# Substitutions in a minibinder for gonadal protein gdl

On one helix of gonadal protein gdl from Mirini, an aspartate sits beside a patch of leucine and isoleucine side chains, placing a negative charge at the edge of an oily surface. A 72-residue minibinder with three helices is modelled against this site. All structures and outcomes here come from computation, and none has been measured.

Target sequence: MEDEDGDSLECSEPQTDPSALQRKLYFLNEELQKMARDLPLKYQQRIPNELLCALAGSLVDSTVFKIVSALIDIQHVTEKQLINQRNSLLLSHREEIEEMKKKHEDPAVLYANTETLKLKHKMQLKEFDKGCILTLDEKLHDQQTFLEKAGVPGFEMTDDPAKIQVQVRLLDFIIRLSKMEMAE

Starting binder: MSSEEEEEEEFRRRLKRWILLFASRAARARRSGEGSDGAYLFEQFALLFLAQAPDWGIDDFDEDEFLEAFEQ

Each variant is built on the current lead, the best design so far, and compared with it. Substitutions are always in the binder.

## R14Y

Which is predicted to bind more tightly, R14Y or the current lead?

Prediction: The lead, by a wide margin.

Binder R14, in the first helix, lies against target I133 and forms a salt bridge with D137, that aspartate. Tyrosine loses the bridge and shifts toward L134, while binder F49 loses contact with target C132 and L136. The rigid ring may disturb how the binder sits.

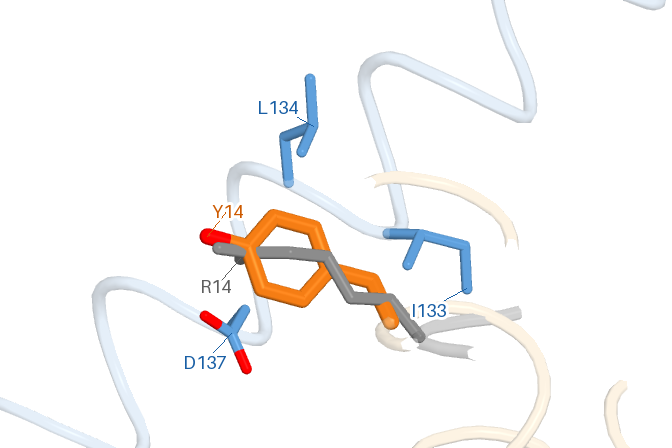
R14Y near target I133, L134 and D137, with the old side chain gray, the new one orange and target residues blue. Dashes in these pictures mark polar contacts in a single prediction; a bond that most other predictions lack is treated as absent in the text.

## W18I

Would W18I be preferred over the current lead?

Prediction: No, the lead binds far better.

One turn along, binder W18 covers target I133, L136, D137 and L140 and hydrogen-bonds to D137. Isoleucine cannot make that bond and no longer reaches L140. Tryptophan probably suits this spot because it combines a broad hydrophobic face with a hydrogen-bond donor.

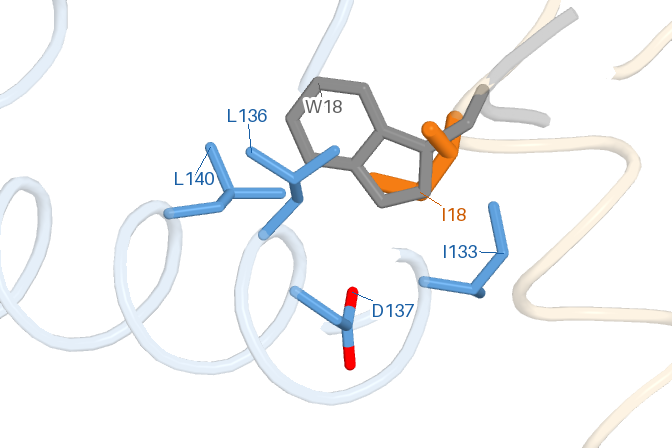
W18I with target I133, L136, D137 and L140.

## R14Q

Does R14Q raise, lower or preserve predicted binding?

Prediction: It roughly preserves it.

Glutamine replaces the salt bridge to target D137 with a hydrogen bond and gives up the I133 contact. A positive charge therefore seems dispensable here, perhaps because binder R17 also pairs with D137.

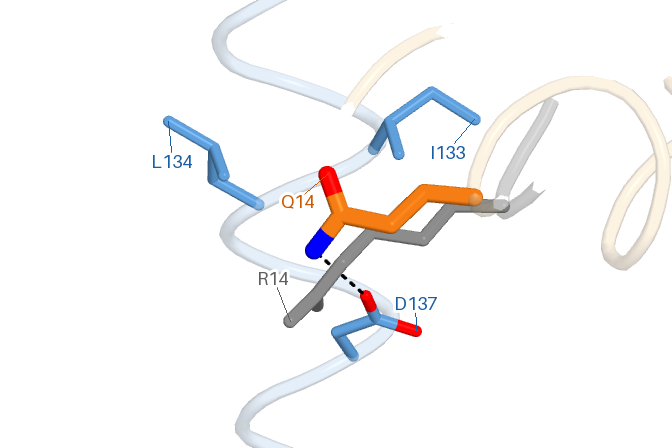
R14Q with target I133, L134 and D137.

## E68D

Is E68D a gain or a loss?

Prediction: Seemingly a wash.

Binder E68, in the third helix, forms a salt bridge with target K42 and a hydrogen bond with Y43. The shorter aspartate only grazes them, suggesting that these links contribute little.

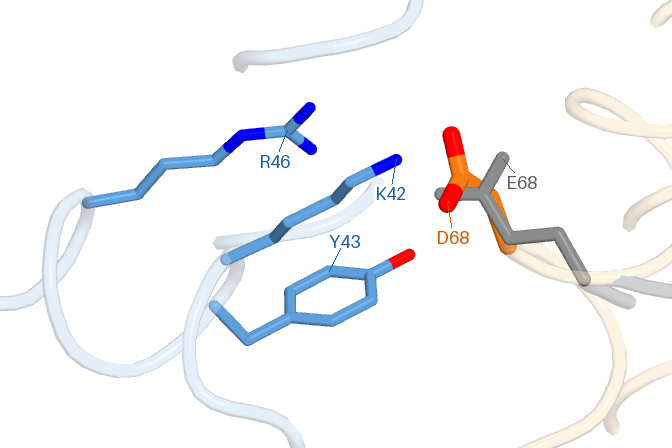
E68D with target K42, Y43 and R46.

## L21M and L48E

Which should hold the target more tightly, this variant or the current lead?

Prediction: Neither; they look equivalent.

Methionine retains the contact of binder L21 with target I164. In the second helix, glutamate turns L48's packing against target R86 into a salt bridge. The pair brings no net benefit, possibly because burying charges costs favorable contact with water.

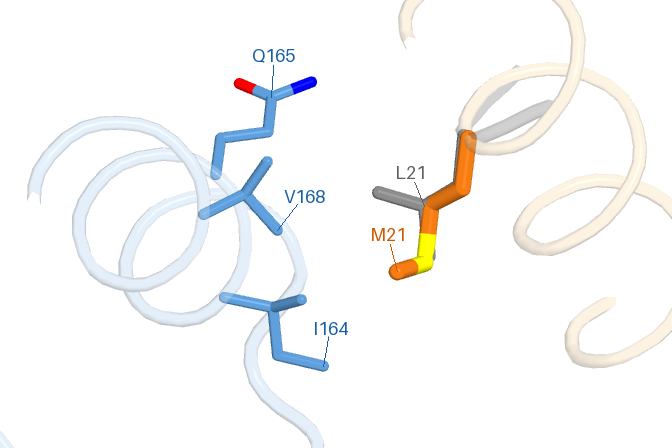
L21M with target I164, Q165 and V168.

## Q52Y

Would Q52Y be favored over the current lead?

Prediction: No, the lead binds better.

Binder Q52, in the second helix, only brushes target R86, L125, K126 and D129. Tyrosine settles against K126 and D129, yet the design fares worse. The contacts do not explain why.

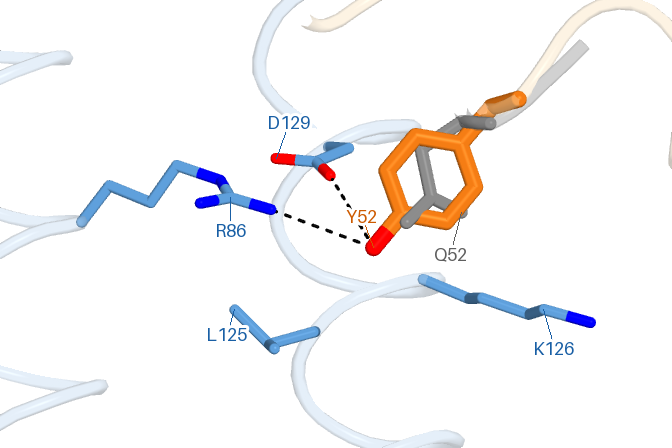
Q52Y with target R86, L125, K126 and D129.

## F45E

Does F45E strengthen, weaken or preserve modelled binding?

Prediction: It weakens it greatly.

Binder F45, in the second helix, rests on target E79, L82 and I83. Glutamate loses L82 and brings a negative charge close to E79. Repulsion and lost hydrophobic cover probably both contribute.

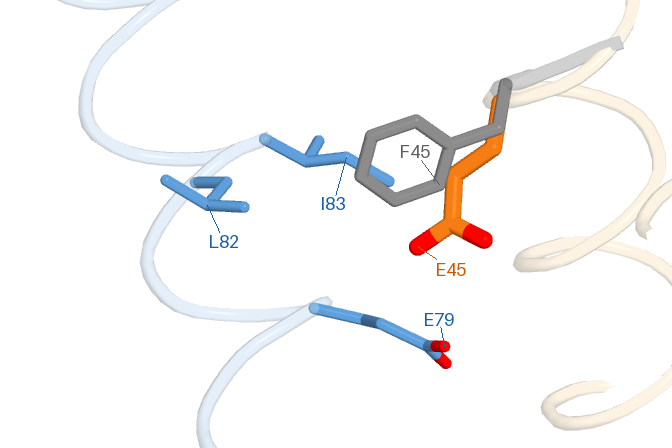
F45E with target E79, L82 and I83.

## W56T

Does W56T help or hurt?

Prediction: It appears to hurt badly.

At the end of the second helix, binder W56 lies against target K126 and K130, whose long hydrocarbon stems can support a ring. Threonine makes no lasting target contact and is likely too short.

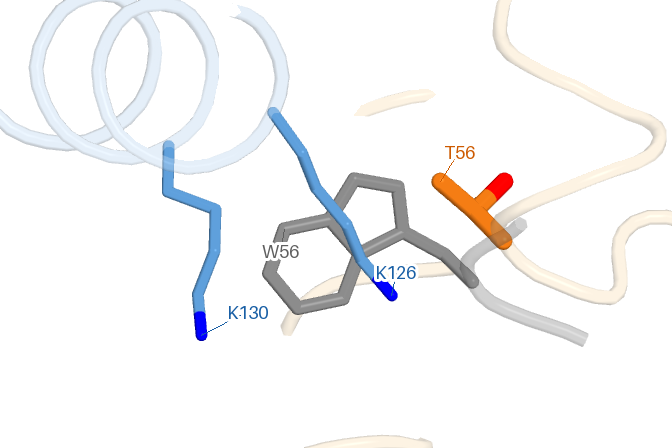
W56T with target K126 and K130.

## L41R and Q52F

Between this variant and the current lead, which is the tighter predicted binder?

Prediction: The lead.

Binder L41, in the second helix, touches target E79 and I83. Arginine adds a salt bridge to E79 and a hydrogen bond to H76, but approaches the like-charged K80. Phenylalanine at binder position 52 meets target D129. Either could be responsible, though both rings tried at 52 accompany a decline.

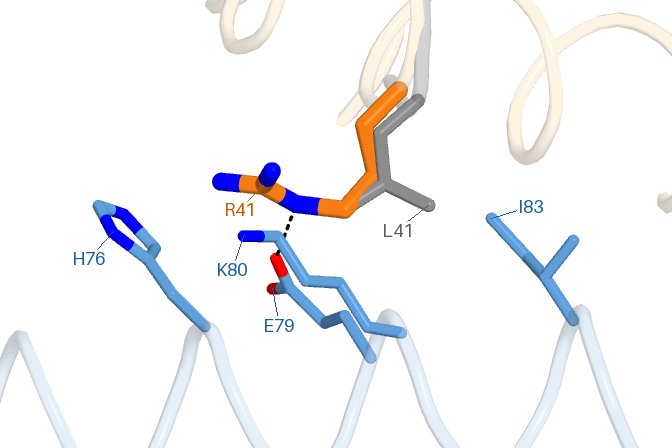
L41R with target H76, E79, K80 and I83.

## W18Q and W56Y

Would this pair be preferred over the current lead?

Prediction: No, the lead binds better.

Glutamine at binder position 18 keeps the hydrogen bond to target D137 but loses L140. Tyrosine at 56 keeps target K126 but loses K130. This variant cannot separate their effects, although the missing L140 contact echoes W18I.

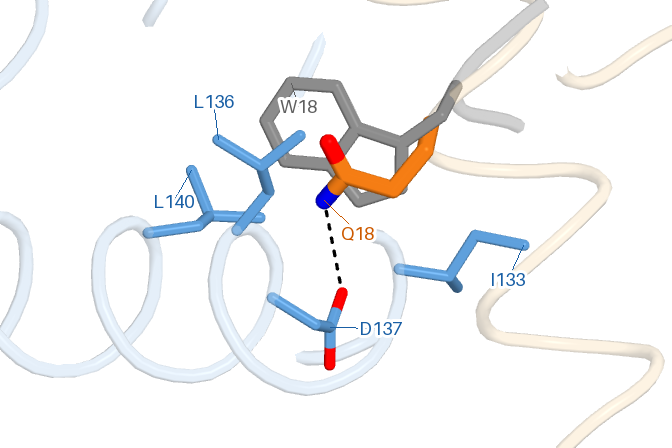
W18Q with target I133, L136, D137 and L140.

## R14M

Does R14M raise, lower or preserve computed binding?

Prediction: It stays about level.

Methionine gives up the salt bridge but lies along target I133, L134 and D137. Arginine, glutamine and methionine all serve here while tyrosine fares poorly, so flexibility seems to matter more than charge.

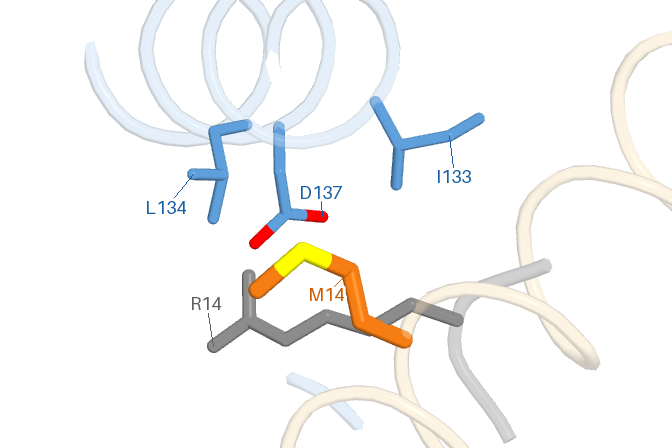
R14M with target I133, L134 and D137.

## R17W

Is R17W a gain or a loss?

Prediction: Seemingly a large loss.

Binder R17 forms salt bridges with target D137 and D159 and hydrogen-bonds to the D159 backbone. Tryptophan instead bonds to the P161 backbone and lies against P161, I164 and Q165. That packing apparently cannot replace a positive charge between two acids.

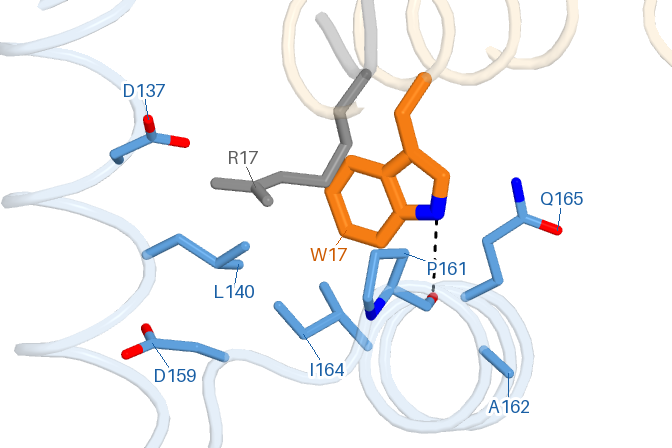
R17W with target D137, L140, D159, P161, A162, I164 and Q165.

## F22N and R25V

Which should bind more tightly, this variant or the current lead?

Prediction: The lead, by far.

In the first helix, binder F22 contacts target E79 and L136, and R25 forms a salt bridge with E79. Their shorter replacements hardly reach the target. Hydrophobic packing and a charge pair vanish together, so neither can be singled out.

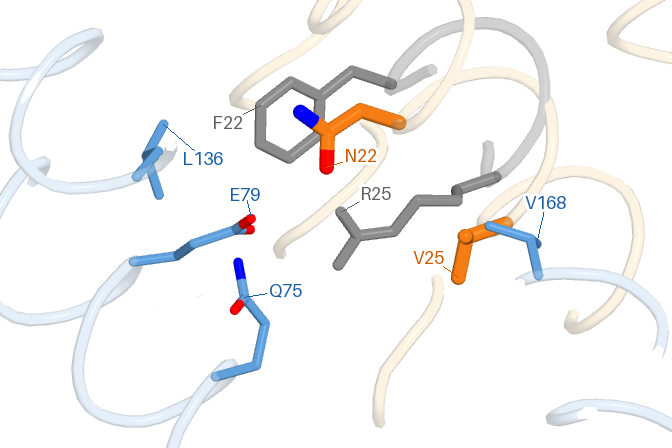
F22N and R25V with target Q75, E79, L136 and V168.

## F45V and L48Q

Would this variant be chosen over the current lead?

Prediction: No, the lead binds better.

Of the target residues under binder F45, valine keeps only I83, while glutamine at 48 scarcely meets target R86. Binder F49 also loses target C132 and L136. Thinner hydrophobic cover is a plausible cause, though neither substitution is tested alone.

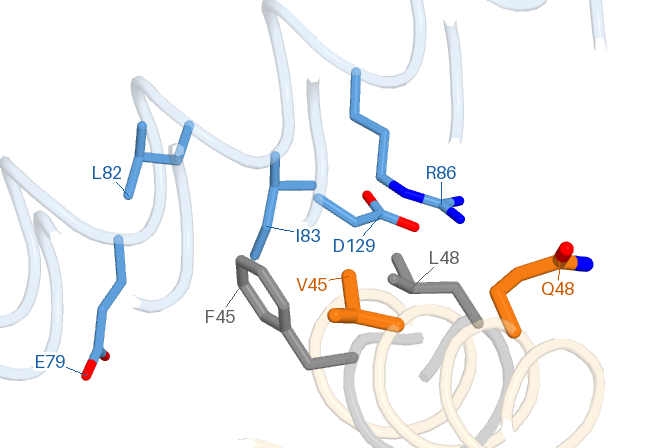
F45V and L48Q with target E79, L82, I83, R86 and D129.

## E68N

Does E68N increase, reduce or preserve predicted binding?

Prediction: It more or less preserves it.

Asparagine loses the links to target K42 and Y43 and finds no stable replacement. As with E68D, the position appears peripheral.

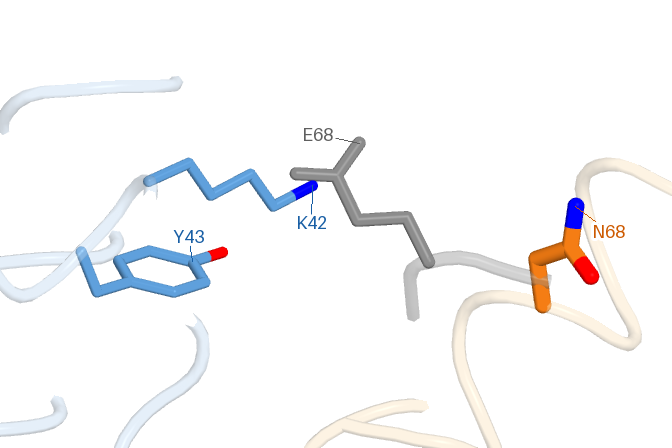
E68N with target K42 and Y43.

## W56Y

Is W56Y alone a gain or a loss?

Prediction: Seemingly a gain, and it becomes the current lead.

Tyrosine keeps target K126 and trades K130 for packing and a hydrogen bond with D129. Binder E8 gains salt bridges to target K126 and K130, and binder F11 reaches K126. A ring tipped with a hydroxyl seems well matched to this lysine and aspartate. The result also points to W18Q as the liability in the earlier pair.

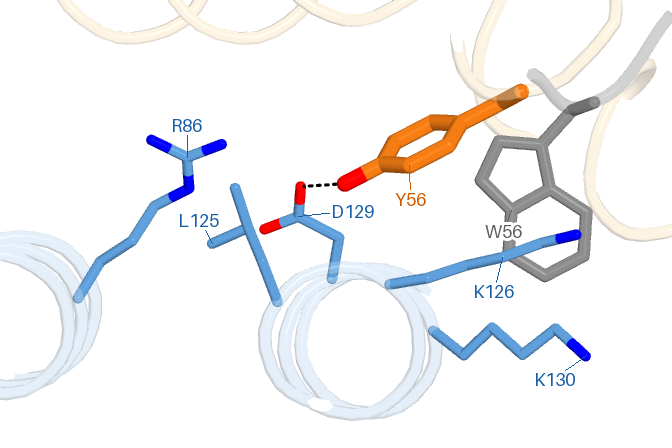
W56Y with target R86, L125, K126, D129 and K130.

## G33L and F45W

Which is modelled to bind more tightly, this variant or the current lead?

Prediction: The variant, which takes over as lead and retains W56Y.

In this lead, binder F45 touches target E79 and I83. Tryptophan covers L82, I83 and C132 and hydrogen-bonds to the E79 backbone. Leucine at loop position 33 just skims target K179, where glycine had no steady contact. The contacts suggest tryptophan matters more, but neither substitution is isolated.

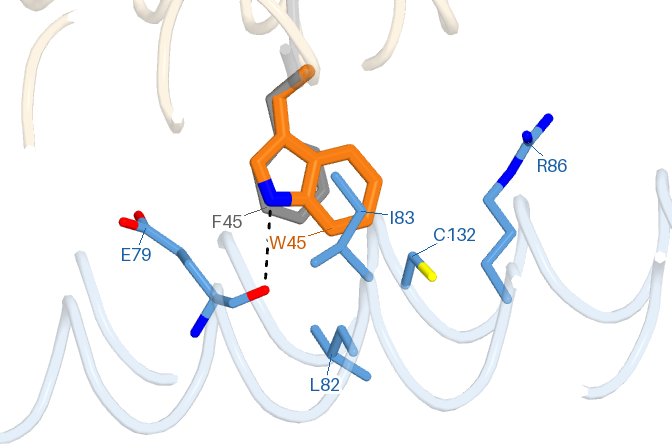
F45W with target E79, L82, I83, R86 and C132.

## Y56M

Would Y56M be preferred over the current lead?

Prediction: No, the lead binds much better and stays.

Methionine still touches target K126 but loses the packing and hydrogen bond with D129. Binder E8 and F11 also let go of K126. Together with W56T, this suggests the position needs an aromatic ring.

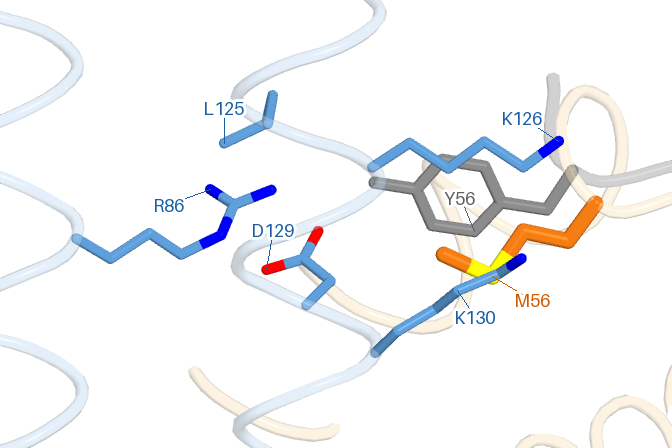
Y56M with target R86, L125, K126, D129 and K130.

## What this target wants from a binder

The best design carries G33L, F45W and W56Y. It is predicted to bind far better than the start, with a confidently modelled interface.

Final binder: MSSEEEEEEEFRRRLKRWILLFASRAARARRSLEGSDGAYLFEQWALLFLAQAPDYGIDDFDEDEFLEAFEQ

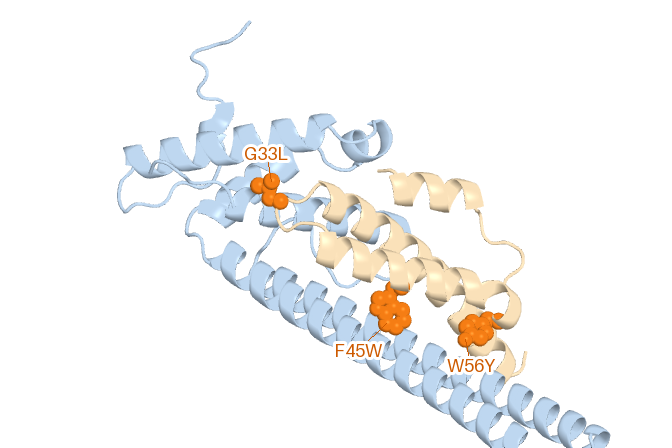
The final complex, with the target pale blue, the binder pale orange and side chains that differ from the start as orange spheres.

The predictions favor aromatic side chains that also donate a hydrogen bond: binder W18 over target I133, L136, D137 and L140, and binder Y56 against target K126 and D129. Binder W45 over target L82, I83 and C132 fits that pattern, though it arrives with L33. Binder F11 and F49, never varied, extend the hydrophobic cover around target I133.

They also favor arginine at binder position 17, between target D137 and D159, and keeping the binder's F22 and R25 pair near target E79. Binder position 14 accepts flexible side chains, charged or not, and 68 tolerates losing its contacts.

The models argue against smaller side chains at binder position 18, an acid at 45, non-aromatic residues at 56, and rings at 14, 17 or 52.